# Fitting a nanobody to a mixed aromatic and charged site on a lipoate–protein ligase

The site considered here, on a lipoate–protein ligase from Chloroflexota, poses a problem of mixed chemistry. Its strands and loops present hydrophobic side chains next to backbone groups that can form hydrogen bonds, with both acidic and basic residues close by. A binder must cover the nonpolar surface while compensating the polar groups that it takes away from water. The binder is a 114-residue nanobody, and each variant is made from, and compared with, the best design so far, called the current lead. All structures and binding effects described here are inferred by computation, and none has been measured.

Target sequence: MKTATLTRKIPGGKLVRLDLTYSDHIESAKITGDFFLHPEDTLEALVAVIQGTALPINPTALTAKLEQVLADNNAQLIGASPADLVAILQEALT

Starting nanobody: QVQLVESGGGLVQAGGSLRLSCAASGSSISIYKIGWYRQAPGKQRELVAAIFTDGGTYYADSVKGRFTLSRDNAKNTVYLQMNSLKPEDTAVYYCNVKGSGSYWGQGTQVTVSS

Co-folded model of the target and the binder:
Amino acid sequence: MKTATLTRKIPGGKLVRLDLTYSDHIESAKITGDFFLHPEDTLEALVAVIQGTALPINPTALTAKLEQVLADNNAQLIGASPADLVAILQEALT
Amino acid sequence: QVQLVESGGGLVQAGGSLRLSCAASGSSISIYKIGWYRQAPGKQRELVAAIFTDGGTYYADSVKGRFTLSRDNAKNTVYLQMNSLKPEDTAVYYCNVKGSGSYWGQGTQVTVSS
Repeated sequence: MKTATLTRKIPGGKLVRLDLTYSDHIESAKITGDFFLHPEDTLEALVAVIQGTALPINPTALTAKLEQVLADNNAQLIGASPADLVAILQEALT
Repeated sequence: QVQLVESGGGLVQAGGSLRLSCAASGSSISIYKIGWYRQAPGKQRELVAAIFTDGGTYYADSVKGRFTLSRDNAKNTVYLQMNSLKPEDTAVYYCNVKGSGSYWGQGTQVTVSS
């Protein structure tokens, strides 16, 4: 069981922090930062998709799943994008 | 603990202006993300303007160029200047601050008549 913490300033965006535990898959994930997400409970849905993702991640597939979560929740995410989150995830797991 | 009170709403003709205020107590607003949301009858609440902790701003496309968000840390108050108002701006406007928790005001009604 490994842990990773990574904080990144999104180019053209805001600060995002990921806190992860993982093995051959992502066991737990926490996403915080200076972005806005509305409705706020959409964050739990994003985390649920990330948790259980097998390593190595498929960045295109994971990005599409996160985009679908935003669409399904009619959500506004400001200051970060699903692609940004996946890029930070990939960096944290490397 | 943060308490927020919005004010400045009212009835205005299309093309007019209003300035909303959100007065905070209990903590300094300088350390929070701050948003203005609105909810029109029968619609979901939407974010229309925000100030991030780094001082950057966001405006929804529907209000960009017409609304200006500002902060007066000495008065612990956030303002939303709304110019060139349209009937579709009619809504209850809420301010929100986010830090370790999320805090909302009671809302102020803005009604724009044609």

Numbering is sequential along each chain and follows no antibody scheme. In the starting model, the nanobody's K33 (CDR1), L47 (framework), A50 and F52 (CDR2) and K98 (CDR3) gather around target F36. Salt bridges join binder D54 to target K14 and binder K98 to target E40.

## 1. K33R

The predicted effect of K33R is to leave binding about as it is, so the starting design remains the current lead. The binder's lysine hydrogen-bonds to the backbone of target G33 and F35 and rests against target D34 and F36. Arginine preserves these interactions and adds a salt bridge to D34. The new ion pair brings no evident benefit, perhaps because the cost of desolvating the charges offsets their attraction.

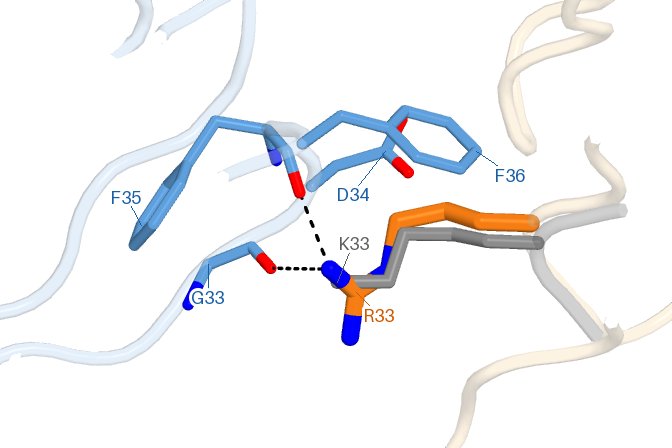
Binder substitution K33R, with the old side chain in gray, the new one in orange, and target G33, D34, F35 and F36 in blue. Here and below, any dashes link polar atoms that lie close in one sampled model; the description keeps to bonds found in a majority of the models.

## 2. I51V

After I51V, modelled binding remains comparable, and the substitution is not retained. Isoleucine and valine alike only graze target F36 from this CDR2 position, so removing a methyl group probably matters little. In the framework, binder W104 gains contact with target H38, while the backbone of binder R45 loses its hydrogen bond to that residue.

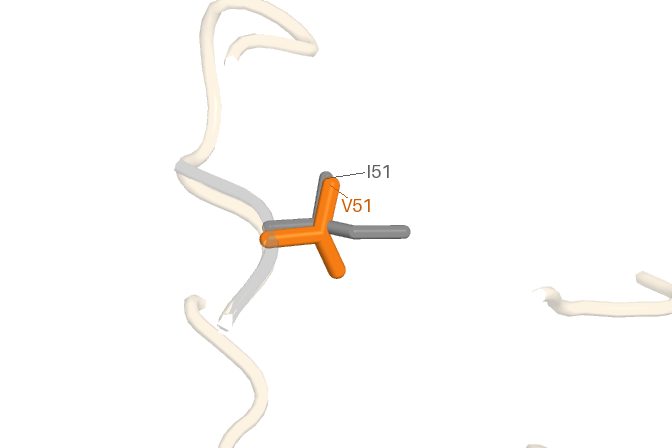
Binder substitution I51V, with no target residue near enough to be drawn.

## 3. F52R

Swapped into the current lead, F52R is predicted to impair binding. The binder's phenylalanine lies against target K14, D34, F35 and F36, whereas the arginine variant cannot be placed reliably on the target. Arginine could in principle pair with D34, but it removes an aromatic ring and brings positive charge near K14, either of which may account for the loss. F52 stays.

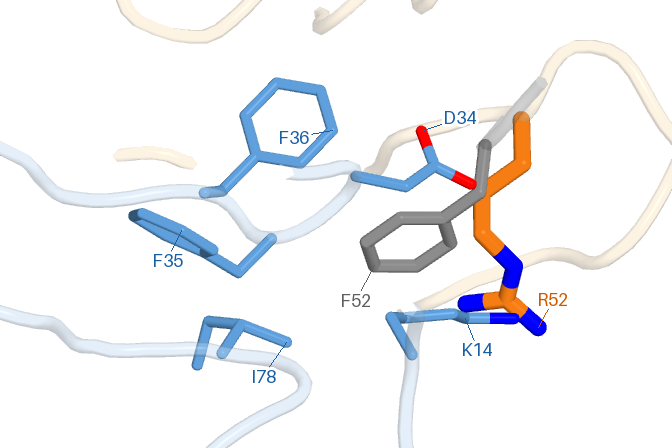
The F52R variant laid onto the earlier design's pose, with target K14, D34, F35, F36 and I78.

## 4. I34V, G35L and I51V

The variant combining I34V, G35L and I51V is computed to bind less strongly than the current lead and is set aside. The original residues, in CDR1 and CDR2, make only marginal contact with target F36, and no dependable complex emerges once they are replaced. Because I51V alone is neutral, suspicion falls on the CDR1 pair. A leucine may be hard to accommodate where glycine sits, but its effect is not separated from that of I34V.

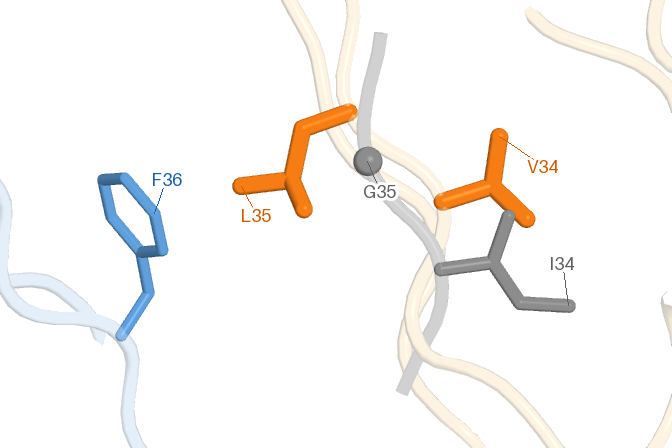
Binder substitutions G35L and I34V beside target F36.

## 5. K98H

Introducing K98H greatly increases predicted affinity, and this variant becomes the current lead. Like lysine, the histidine lies against target F36 and E40, but it exchanges the salt bridge with E40 for a hydrogen bond to the backbone of target L37. In addition, the backbone of binder G99 now hydrogen-bonds to E40, and binder W104 meets target H38.

A compact, polar ring plausibly suits a position that faces both an aromatic side chain and accessible backbone. Giving up a salt bridge can evidently be favorable, possibly because the glutamate finds another partner.

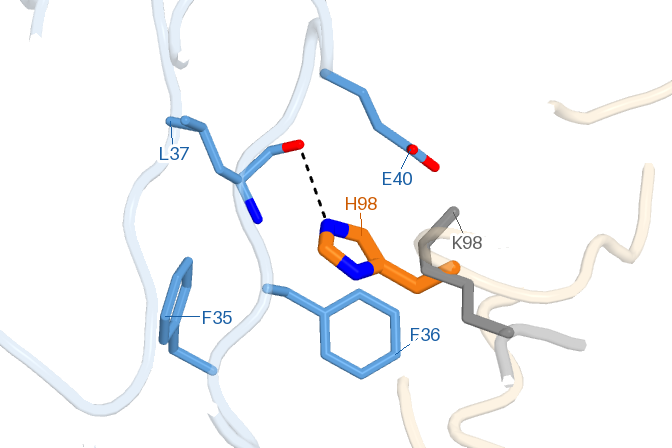
Binder substitution K98H with target F35, F36, L37 and E40.

## 6. F52K

Judged against the current lead, F52K confers greatly diminished binding in the prediction and is discarded. Binder F52 here contacts target I78 as well as K14, D34, F35 and F36, while the lysine variant has no well-defined binding mode. As with arginine, a flexible cation seems a poor replacement for a flat ring.

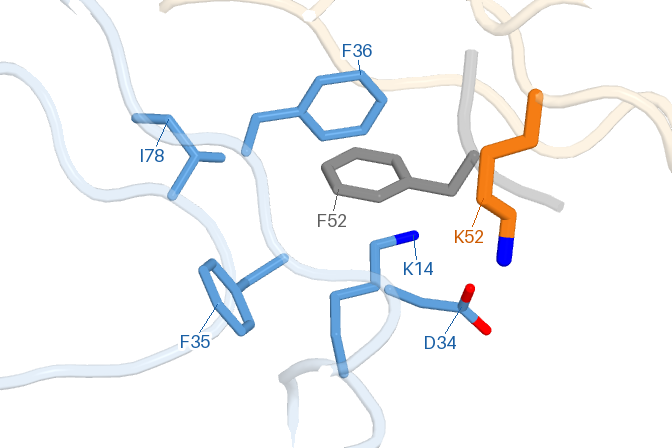
Binder substitution F52K with target K14, D34, F35, F36 and I78.

## 7. H98N

What H98N does to predicted binding is weaken it, so histidine is kept. Asparagine preserves the hydrogen bond to the backbone of target L37 and the contact with target F36, but no longer rests against target E40. A new contact between binder K33 and target F35 does not make up the difference. The hydrogen bond thus appears to be only part of what histidine offers, and the surface of its ring may supply the rest.

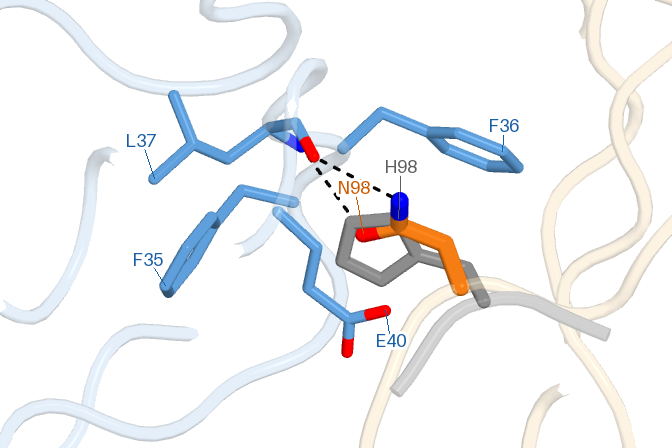
Binder substitution H98N with target F35, F36, L37 and E40.

## 8. F52V, D54E and S100P

After F52V, D54E and S100P together, computed binding deteriorates sharply, and the current lead stands. Beforehand, binder F52 covers the patch around target F36, binder D54 pairs with target K14, and binder S100 only brushes target E40. The variant yields no trustworthy complex. Loss of the aromatic ring would agree with the earlier results at position 52, although proline may also constrain CDR3, and the effects cannot be disentangled.

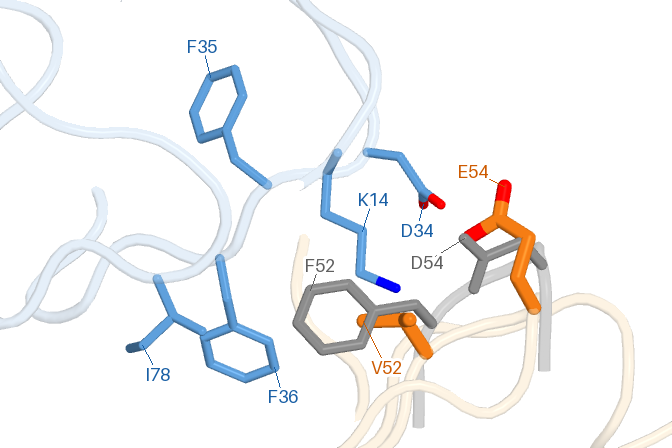
Binder substitutions F52V and D54E with target K14, D34, F35, F36 and I78.

## 9. G35K, G99I and S102K

Placed in the current lead, G35K, G99I and S102K are expected to impair binding severely, and none is kept. Binder G99 hydrogen-bonds through its backbone to target E40, whereas G35 scarcely reaches target F36, and S102 has no persistent target contact in this lead. The variant's position on the target is unresolved. Replacing glycines with large residues could crowd the interface or alter backbone conformation, but no single substitution can be blamed.

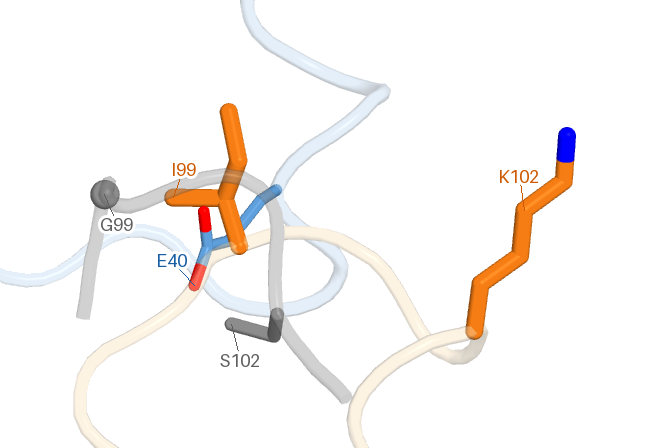
G99I and S102K near target E40, with the variant laid onto the earlier design's pose.

## 10. Y58R, G99R and S102L

The variant carrying Y58R, G99R and S102L is predicted to bind far less strongly than the current lead and is dropped. It replaces the CDR2 tyrosine that lies against target I78, along with the CDR3 glycine that bonds to target E40, and no credible bound arrangement results. An arginine might seem a natural partner for that glutamate, yet neither this variant nor the preceding one shows a net benefit from cations in CDR3. Both remove G99, which is a possible common cause.

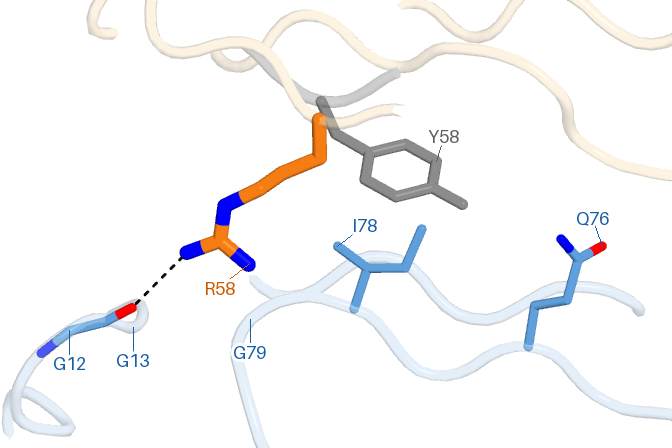
Binder substitution Y58R with target G12, G13, Q76, I78 and G79.

## 11. H98L

Introducing H98L greatly decreases predicted affinity, and histidine again stays. Leucine has no side-chain group that could reproduce histidine's hydrogen bond to the backbone of target L37, and no flat ring to lay against target F36 and E40. Since the variant cannot be positioned with confidence, this explanation rests on chemistry, but it suggests that hydrophobic bulk is insufficient here.

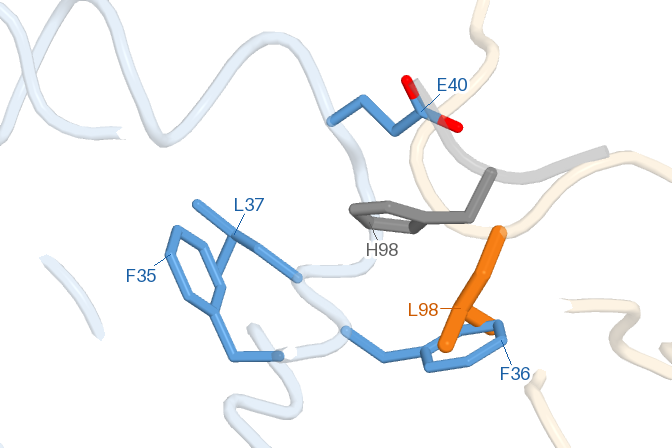
The H98L variant laid onto the earlier design's pose, with target F35, F36, L37 and E40.

## 12. K33T, Y58F and H98L

Relative to the current lead, K33T, Y58F and H98L confer much weaker modelled binding and are not adopted. No reliable complex is obtained, as with H98L alone, which could by itself explain the result. Threonine is probably too short to reach the backbone of target G33 and F35 as lysine does, while phenylalanine might preserve tyrosine's contact with target I78. Neither conjecture can be judged in this background.

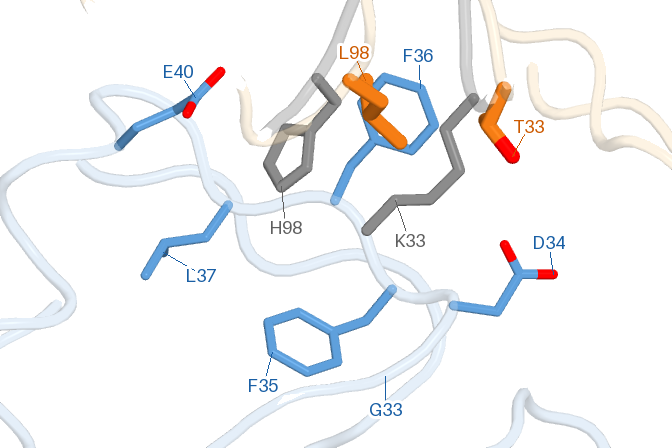
H98L and K33T with target G33, D34, F35, F36, L37 and E40, the variant being laid onto the earlier design's pose.

## 13. D54E, G56S and Y58W

The joint effect of D54E, G56S and Y58W is to strengthen predicted binding, and all three pass into the current lead. Binder E54 keeps the salt bridge to target K14 and, like the aspartate, remains close to the similarly charged target D34. Binder S56 hydrogen-bonds to K14, which glycine hardly touches, and binder W58 takes over the tyrosine's contact with target I78.

The serine provides the clearest new interaction, but the longer acid or the broader ring may also contribute. The gain can be assigned only to this set of CDR2 substitutions as a whole.

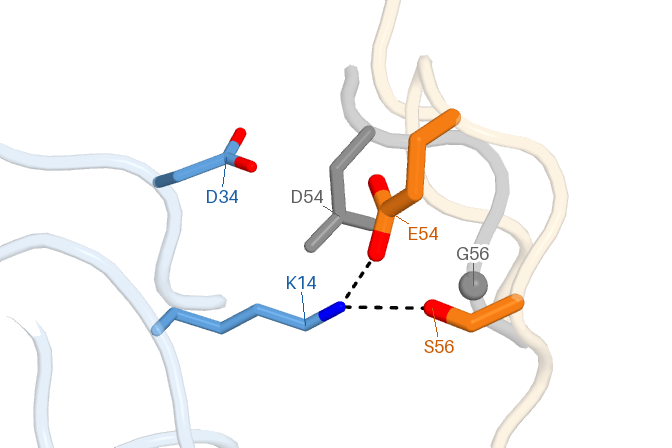
Binder substitutions D54E and G56S with target K14 and D34.

## 14. H98F

Following H98F, predicted binding deteriorates, leaving the current lead unchanged. Phenylalanine spreads over target F35, F36, L37 and E40, but forfeits the hydrogen bond to the L37 backbone. The series at binder position 98 now permits a consistent reading. Asparagine offers the hydrogen bond without a ring, and phenylalanine a ring without the bond, and both fall short of histidine. Lysine and leucine provide neither and fall far short.

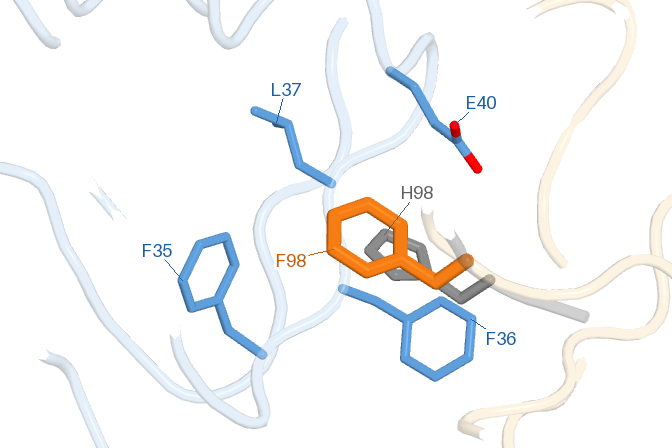
Binder substitution H98F with target F35, F36, L37 and E40.

## 15. F52G

Swapped into the current lead, F52G severely impairs computed binding and is rejected. The ring's contacts with target K14, D34, F35 and F36 shrink to a glancing approach to F36. Because glycine adds no charge, the result suggests that the losses with arginine and lysine arise at least partly from the missing ring.

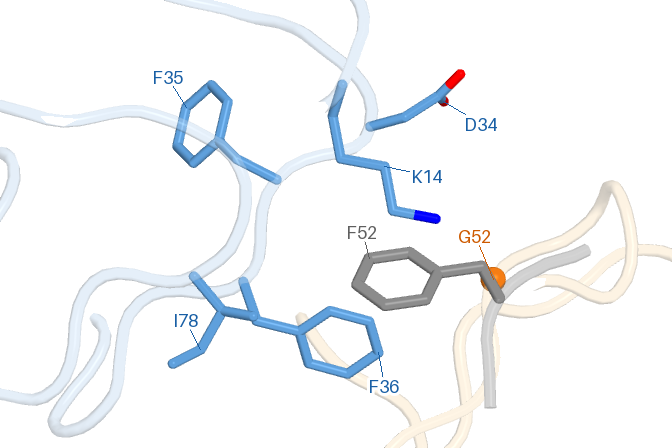
Binder substitution F52G with target K14, D34, F35, F36 and I78.

## 16. F52W

The F52W variant is predicted to bind far more strongly than the current lead and replaces it. Tryptophan maintains contact with target K14, D34 and F36, gives up F35, reaches I78 and hydrogen-bonds to the backbone of D34. Binder K33 also gains a salt bridge to D34, although the neutral result for K33R cautions against crediting that pair too heavily. The likelier explanation is that the indole enlarges the aromatic surface while adding a hydrogen-bond donor that phenylalanine lacks.

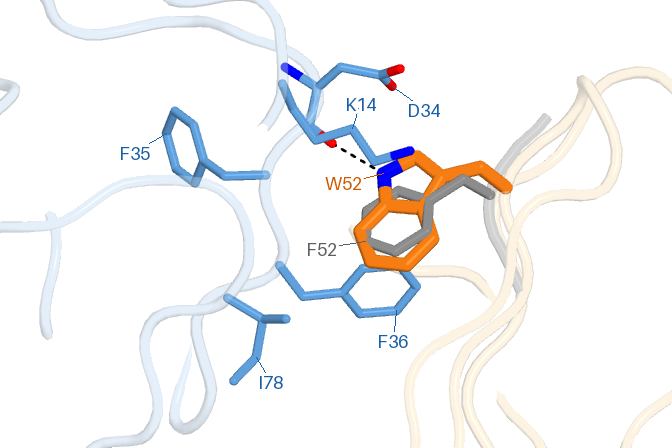
Binder substitution F52W with target K14, D34, F35, F36 and I78.

## What the target asks of a binder

The best design overall carries F52W, D54E, G56S, Y58W and K98H. It is predicted to bind far better than the starting nanobody, and its interface is modelled with confidence.

Final nanobody: QVQLVESGGGLVQAGGSLRLSCAASGSSISIYKIGWYRQAPGKQRELVAAIWTEGSTWYADSVKGRFTLSRDNAKNTVYLQMNSLKPEDTAVYYCNVHGSGSYWGQGTQVTVSS

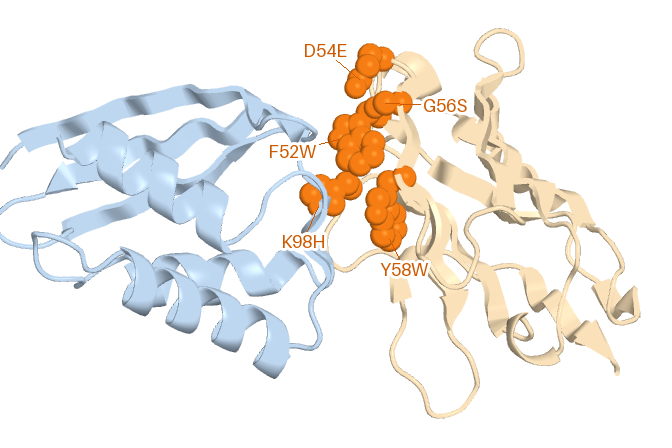
The whole final complex, with the target in pale blue, the binder in pale orange and the side chains that differ from the start as orange spheres.

Above all, the predictions favor rings that can lie against target F36 while hydrogen-bonding to the nearby target backbone. Tryptophan does this at binder position 52, bonding to target D34, and histidine does it at position 98, bonding to target L37. At binder position 33, a long cationic side chain reaches the backbone of target F35, with lysine and arginine serving about equally. Binder E54, S56 and W58 are favored as a group, offering an acid and a hydroxyl to target K14 and an aromatic face to target I78.

Backbone and framework contacts complete the modelled interface, although their individual contributions are untested. Binder G99 and G101 hydrogen-bond through their backbones to target E40. Binder Y37, R45 and W104 meet target H38, binder L47 and A50 adjoin target F36, and binder Q44 and the L47 backbone bond to target N74 and Q76, respectively.

The predictions disfavor cationic or very small residues at binder position 52, and residues at position 98 that lack either the ring or the hydrogen bond. They also disfavor large replacements for binder G35 and G99, though that evidence comes only from combined substitutions. At this site, aromatic packing joined to a hydrogen bond with the target backbone is predicted to do more than an added salt bridge.